# A nanobody against cobyrinic acid a,c-diamide synthase

The target is a bacterial cobyrinic acid a,c-diamide synthase: MNTFIHIYKRFYIMSLKIITFANHKGGVSKTTSTASIGACMARMGKKVLLIDLDGQANLTLYFIPNEDEVQTSIFDSLVDGAPLLVKHIRENLDLVPSSLEMASAEIALTNLLAREQLLSRLLEPVKQNYDYILIDCPPSLGIVTTNAFLAADEIIVPMTPELLPLKGMRMLDSFVSTLQRVKPNLRLGGVFIARFNHRKLNKVVEQAVKSRYETITMQTRIRENIALAESAGSGQSIFEYDPQSNGAKDYQALTEEIISRNQ

The starting nanobody is: EVQLVESGGGLVQAGGSLRLSCAASGSISSIRNMGWYRQAPGKQRVVVASINGRGKTYYSNSVKGRFTISRDNAKNTVYLQMNSLKPEDTAVYYCWLWDLRLNSYWGQGTQVTVSS

The two are predicted to dock like this:
């Protein structure tokens, strides 16, 4: 039976993908994308872990609306060294919750040794349990986001089609360049447009993004869709709330695109 | 260079108790966290309990109130007192240590079997 153990370890290692969803600008649908892509992957039979790193805990509240159910969060793991406490939320879908305490994580982590690598180490005991780990970052470029980037295989950036979207991306590009000193192969793996509509400005921004990011620009875009906002407020994924919505269709297509790029 | 050796596993009837020990030896830096994971047949490896360098403890919901983690710093040893054992507690229990330099170490595991 040593052959089965060896094959299992090799297959599991080769299949696992850790993806961080990041943008330092708020309001770009980062949390909605993390939740929707994770839910879609789980519905497709992938074992998925979501990690909420944001102090507003929007990803956590998306799936665990009763705050009393969250006694221990990612903050306790990063600051106190507790193992990741994983919550089961749906079939094939687990979550490491966040809490308000994460709003002070930058200060709390200031004096810890190797503070940039805490999350990657915390993930080691649980990696064999999942096909995908999806990390939702805060909208900042500090030590918490550094932890998410250094733990990830791929960084995916949702963007909105508003005026001057590429100006804001310079800060993110510079942040990635700085981290390449520690992780030389760190790259943006994907960029996609969220809240897309067919007005002329959206098409102009889409062309600018494709020109700037070329092959890492995702083909799928997420259309503006009120059902996405309503689903977050209801505690349901878009696939539970309104499976026939444009939001559900678009996140399905985006998820399939992400999975196909890893194979 | 750090080795973790578990002991205290075995067969016990439901409602019984076991005490697991994990002794750390070798070139040990200051300990950030120590604790226990378990893996039942056909199931994922999951956290059971941990204790950090300041003595703060964490427990999974499935064992809270029944299990107690403690440590003896002089012996570099962590203990898991498991009371009110249930058949669902049947698993291989793995000791785990995380030092301040972020090195992690695992024991080989000890079998706990709880018969109904």
């Amino acid at each position: 039976m040593n052959t089965f153990i060896h094959i299992y370890k090799r297959f599991y290692i080769m299949s696992l993908k850790i993806i961080t969803f990041a943008n330092h600008k708020g309001g770009v649908s980062k949390t909605t994308s993390t939740a929707s892509i994770g839910a879609c992957m789980a519905r497709m039979g992938k074992k998925v872990l979501l990690i909420d790193l944001d102090g507003q805990a929007n990803l956590t509240l998306y799936f665990i609306p009763n705050e009393d159910e969250v006694q221990t969060s990612i903050f306790d793991s990063l600051v106190d060294g507790a193992p990741l406490l994983v919550k089961h939320i749906r079939e094939n879908l687990d979550l490491v919750p966040s809490s308000l305490e994460m709003a002070s994580a930058e200060i709390a982590l200031t004096n810890l040794l190797a503070r940039e690598q805490l999350l990657s180490r915390l993930l080691e005991p649980v990696k064999q349990n999942y096909d995908y780990i999806l990390i939702d970052c805060p909208p900042s470029l500090g030590i918490v986001t550094t932890n998410a980037f250094l733990a990830a295989d791929e960084i995916i950036v949702p963007m909105t089609p508003e005026l001057l979207p590429l100006k804001g991306m310079r800060m993110l590009d510079s942040f990635v360049s700085t981290l390449q000193r520690v992780k030389p192969n760190l790259r943006l793996g994907g960029v996609f447009i969220a809240r897309f509509n067919h007005r002329k400005l959206n098409k102009v921004v889409e062309q600018a993004v494709k020109s700037r990011y070329e092959t890492i620009t995702m083909q799928t875009r997420i259309r503006e869709n009120i059902a996405l906002a309503e689903s977050a407020g209801s505690g349901q994924s878009i696939f539970e709330y309104d499976p026939q919505s444009n939001g559900a269709k678009d996140y399905q297509a985006l998820t399939e695109e992400i999975i196909s790029r890893n194979q | 260079e750090v080795q973790l050796v578990e002991s205290g596993g075995g067969l016990v009837q439901a409602g019984g108790s076991l005490r697991l020990s994990c002794a750390a030896s070798g070139s040990i830096s200051s300990i950030r966290n120590m604790g226990w994971y378990r893996q039942a047949p056909g199931k994922q490896r999951v956290v059971v309990a941990s204790i950090n360098g300041r003595g703060k403890t964490y427990y999974s919901n499935s064992v809270k109130g029944r299990f107690t983690i403690s440590r003896d710093n002089a012996k570099n040893t962590v203990y898991l007192q498991m009371n009110s054992l249930k058949p669902e507690d049947t698993a291989v229990y793995y000791c785990w240590l995380w030092d301040l330099r972020l090195n992690s170490y695992w024991g080989q595991g000890t079998q706990v079997t709880v018969s109904s």

The site combines a target loop, Asp80 to Leu85, with a helical face bearing Leu118, Arg121 and Leu122. The nanobody's CDR1 and CDR2 meet the loop, CDR3 lies against the helix, and framework residues reach the target's Pro83, Pro125 and Asn129. Numbering is sequential along each chain.

All structures and binding outcomes here are computed, not measured. Each mutant is compared with the parent sequence, the best design up to that point.

## Asn33Ile, Arg54Ile and Tyr58Phe

Isoleucine in place of both Asn33 and Arg54, with phenylalanine in place of Tyr58, is strongly disfavored by the calculation. No reliable pose emerges. All three original residues make polar contacts with the target's Asp80, so stripping away these partners together may be responsible.

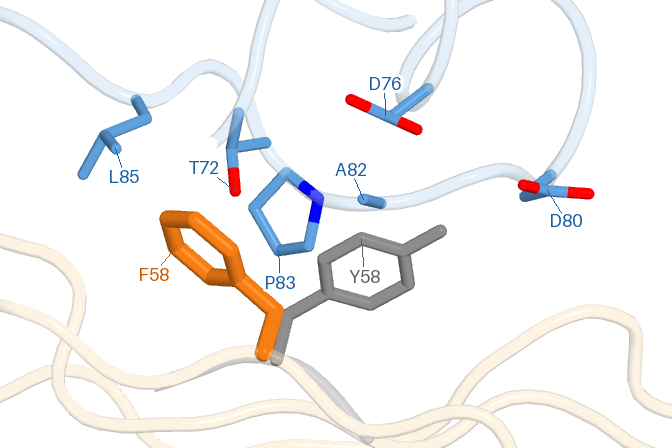
Tyr58Phe near target Asp80 and Pro83, with the old side chain gray, the new one orange and target residues blue. In every panel, a dashed line is a polar contact in that particular model; a bond that most other predictions lack is treated as absent in the text.

## Asn33Ser and Leu102Phe

Serine in place of Asn33 and phenylalanine in place of Leu102 are predicted to improve binding. Ser33 keeps a hydrogen bond to the target's Gly81 backbone. Phe102 trades the target's Ala114 and Gln117 for Gly81 and Leu122, while still touching Leu118 and Arg121. Either substitution could account for the gain, and both are carried forward.

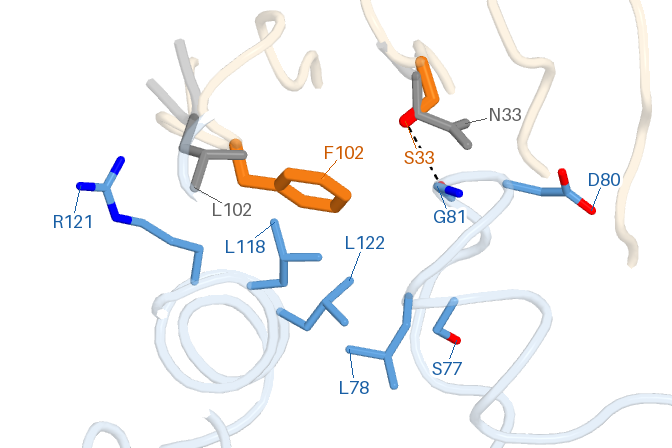
Asn33Ser and Leu102Phe with target Gly81, Leu118, Arg121 and Leu122.

## Arg32Ile

With isoleucine in place of Arg32, predicted affinity is essentially unchanged. In this parent, the CDR1 arginine merely rests against the target's Gly81, which isoleucine grazes, so there seems little to lose. Arginine stays.

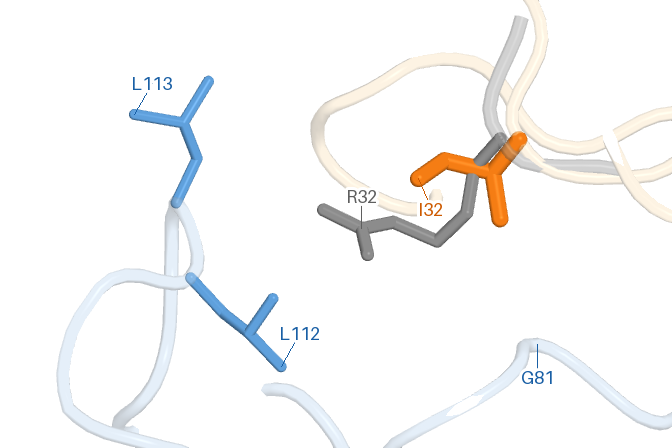
Arg32Ile near target Gly81 and Leu113.

## Ser104Thr

The calculation is indifferent to threonine in place of Ser104. Both small hydroxyl side chains only brush the target near Glu124, and serine is retained.

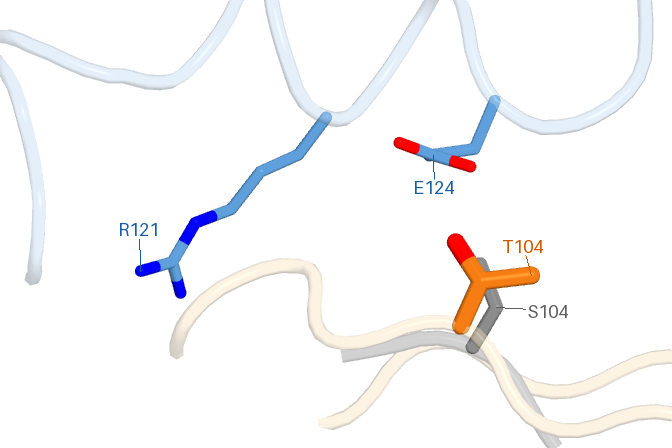
Ser104Thr beside target Arg121 and Glu124.

## Lys56Asn, Leu100Ala and Phe102Asp

Asparagine in place of Lys56, alanine in place of Leu100 and aspartate in place of Phe102 are together predicted to stabilize the complex. The mutant gives up a salt bridge to the target's Asp80 and packing against Leu113, Leu118 and Leu122. In exchange, Asp102 forms a salt bridge and a backbone hydrogen bond with the target's Arg121, and the binder's Arg32 bonds to the Leu113 backbone. The new charge pairing is a plausible cause, though untested alone. All three substitutions enter the parent sequence.

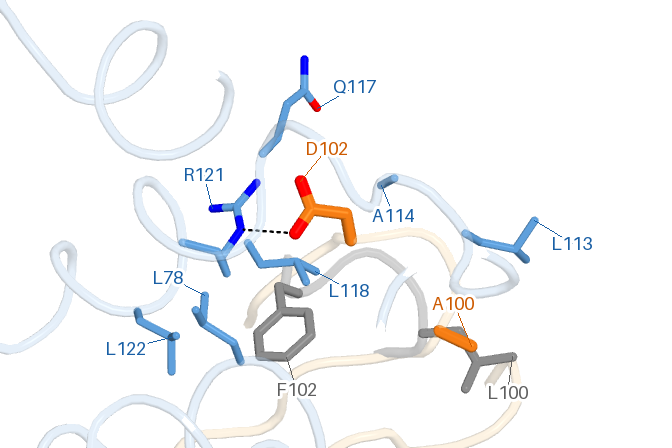
Phe102Asp and Leu100Ala with target Leu113, Ala114 and Arg121.

## Ser50Asn, Asn52Ile and Arg54Lys

Asparagine in place of Ser50, isoleucine in place of Asn52 and lysine in place of Arg54 leave predicted binding about level. Asn50 still meets the target's Pro83, Lys54 preserves the Asp80 salt bridge, and Ile52 replaces a hydrogen bond to the Asp80 backbone with packing. None is adopted.

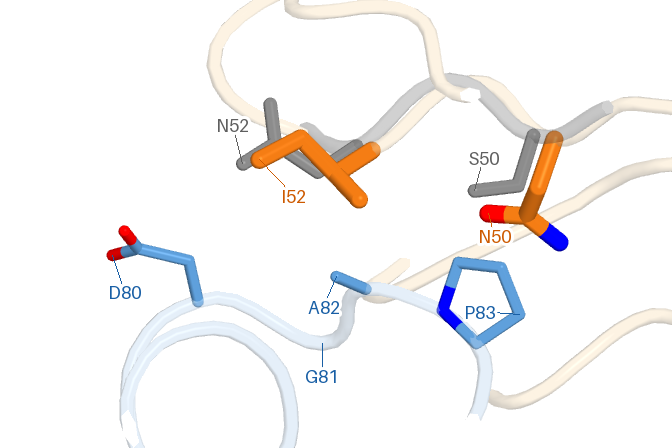
Asn52Ile and Ser50Asn along target Asp80 to Pro83.

## Trp98Leu

Leucine in place of Trp98 is predicted to impair binding severely. The CDR3 indole spans the target's Gly81, Leu118, Arg121 and Leu122, whereas leucine reaches only Gly81. The smaller side chain apparently cannot bridge loop and helix.

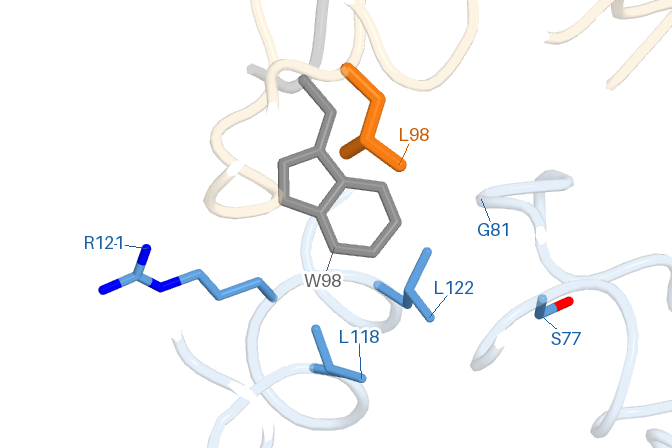
Trp98Leu with target Gly81, Leu118, Arg121 and Leu122.

## Arg32Tyr

Predicted affinity is far lower with tyrosine in place of Arg32, and no dependable pose is found. Arginine now donates a hydrogen bond to the target's Leu113 backbone, which it did not when isoleucine was tolerated. Losing that bond, or accommodating a rigid ring, may explain the difference.

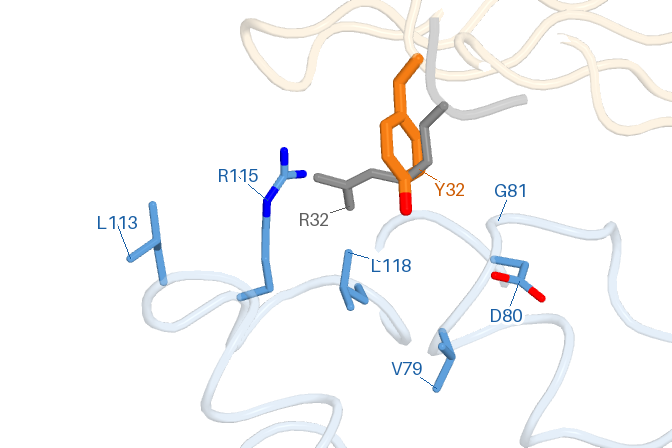
Arg32Tyr near target Gly81, Leu113 and Leu118.

## Tyr58Trp

Tryptophan in place of Tyr58 is favored by the calculation. This CDR2 position keeps its contacts with the target's Thr72, Ala82 and Pro83 and adds Asp80 and Leu85. The broader ring probably covers the loop more fully, and it is carried forward.

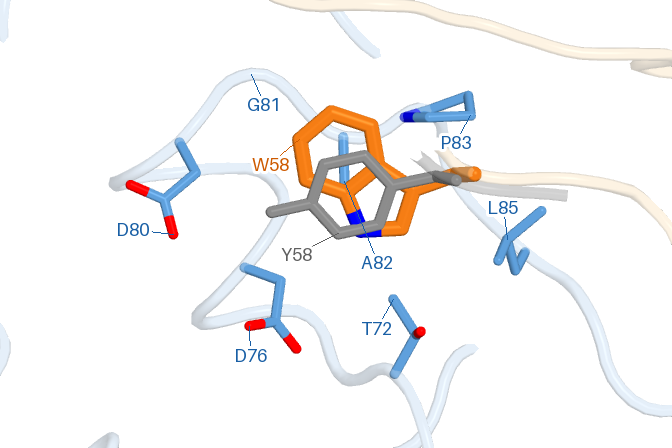
Tyr58Trp with target Thr72, Asp80, Ala82, Pro83 and Leu85.

## Ser104Tyr

Tyrosine in place of Ser104 is predicted to destabilize the complex greatly. In the current parent, serine hydrogen-bonds to the target's Arg121 and Glu124; tyrosine only leans against them. The binder's Trp58 also loses touch with Thr72 and Leu85, suggesting that the bulky ring shifts the whole nanobody.

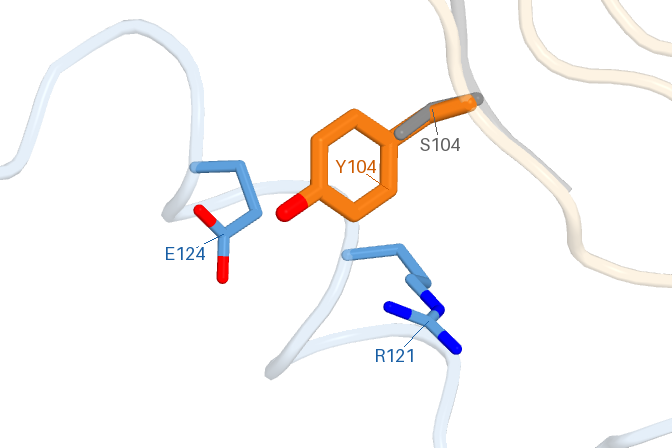
Ser104Tyr beside target Arg121 and Glu124.

## Arg32Leu and Tyr59Asp

The calculation heavily disfavors leucine in place of Arg32 combined with aspartate in place of Tyr59, and yields no trustworthy pose. Leucine's side chain cannot bond to the target's Leu113 backbone. Tyr59 scarcely reaches the target's Leu85, but its replacement could still contribute.

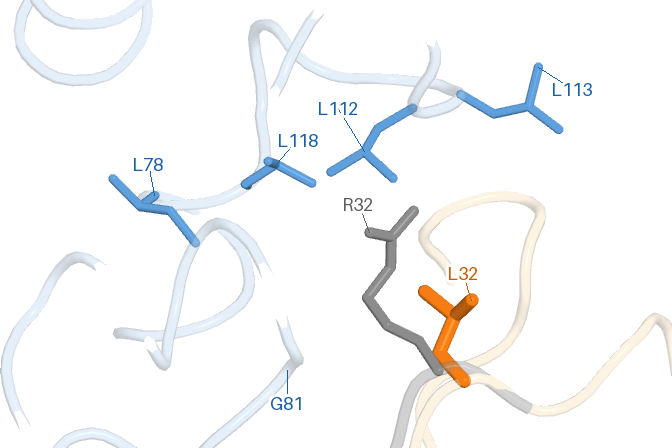
Arg32Leu, laid onto the parent's pose, near target Leu113 and Leu118.

## Trp58Tyr, Arg101Ser and Asp102Leu

With tyrosine in place of Trp58, serine in place of Arg101 and leucine in place of Asp102, predicted affinity is much lower. Tyr58 gains a hydrogen bond to the target's Asp80 but leaves Pro83. Leu102 packs along the helix without the Arg121 salt bridge, and the binder's Arg32 releases Leu113. Neither residue at 101 makes a lasting contact, so the reversions at 58 and 102 are likelier causes.

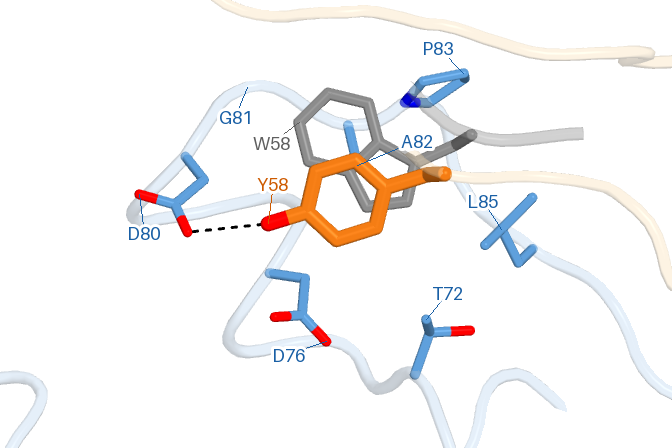
Trp58Tyr with target Thr72, Asp76, Asp80 and Pro83.

## Ser104Gln

Glutamine in place of Ser104 is predicted to impair binding. It bonds to the target's Arg121 backbone but loses Glu124, while framework residues Gln39 and Arg45 part from the target's Gln128. Though polar, glutamine seems too long to reproduce serine's geometry.

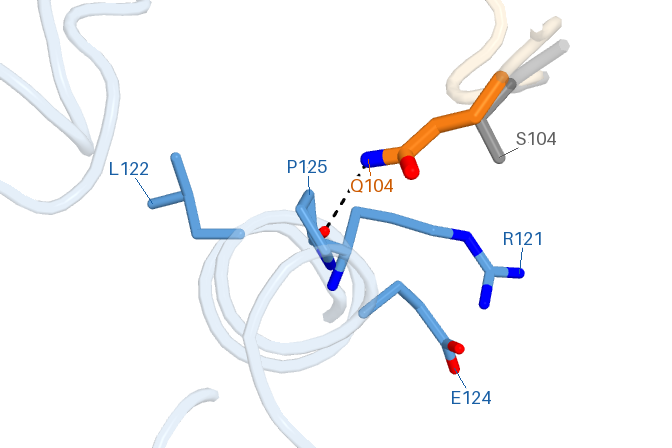
Ser104Gln with target Arg121, Glu124 and Pro125.

## Arg32Lys, Trp58Tyr and Trp98Leu

Lysine in place of Arg32, tyrosine in place of Trp58 and leucine in place of Trp98 are predicted to destabilize the complex sharply, leaving no credible pose. Both tryptophan replacements shrink broad contact surfaces, and Leu98 alone was already strongly disfavored, so lysine's own effect is unknown.

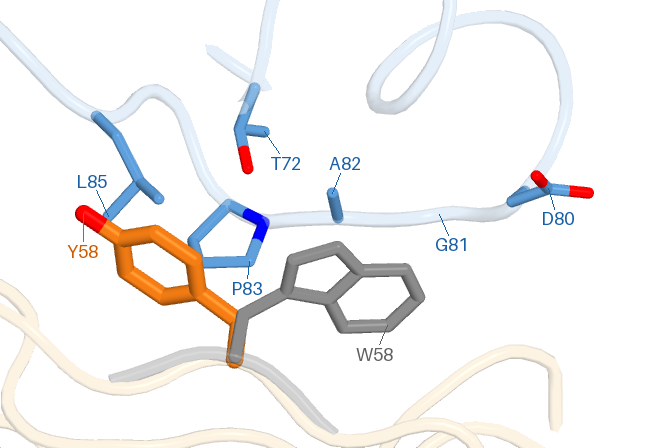
Trp58Tyr, laid onto the parent's pose, near target Thr72, Pro83 and Leu85.

## The final design

The best design is the Tyr58Trp mutant, which also carries Ser33, Asn56, Ala100 and Asp102. Its interface is modelled with confidence, and its predicted affinity is far higher than that of the starting nanobody.

Its sequence is: EVQLVESGGGLVQAGGSLRLSCAASGSISSIRSMGWYRQAPGKQRVVVASINGRGNTWYSNSVKGRFTISRDNAKNTVYLQMNSLKPEDTAVYYCWLWDARDNSYWGQGTQVTVSS

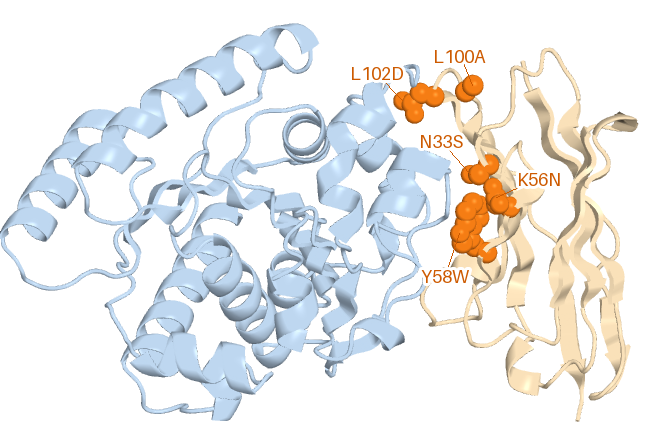
The final complex, with the target pale blue, the binder pale orange and side chains that differ from the start as orange spheres.

## What this target wants from a binder

The predictions favor large aromatic side chains at two binder positions: Trp98, bridging the target's Gly81 and its Leu118–Leu122 face, and Trp58, covering the loop around Pro83. Single substitutions support both.

Around these, they favor polar partners. A small hydroxyl residue at 104 suits the target's Arg121 and Glu124, and Arg32 reaches the Leu113 backbone. Aspartate at 102 complements Arg121, arginine or lysine at 54 pairs with Asp80, and Ser33 bonds to the Gly81 backbone, though these were tested only in combinations.

The calculation argues against shrinking either tryptophan, putting long or bulky residues at 104, placing tyrosine at 32, or removing the polar groups around the target's Asp80 all at once.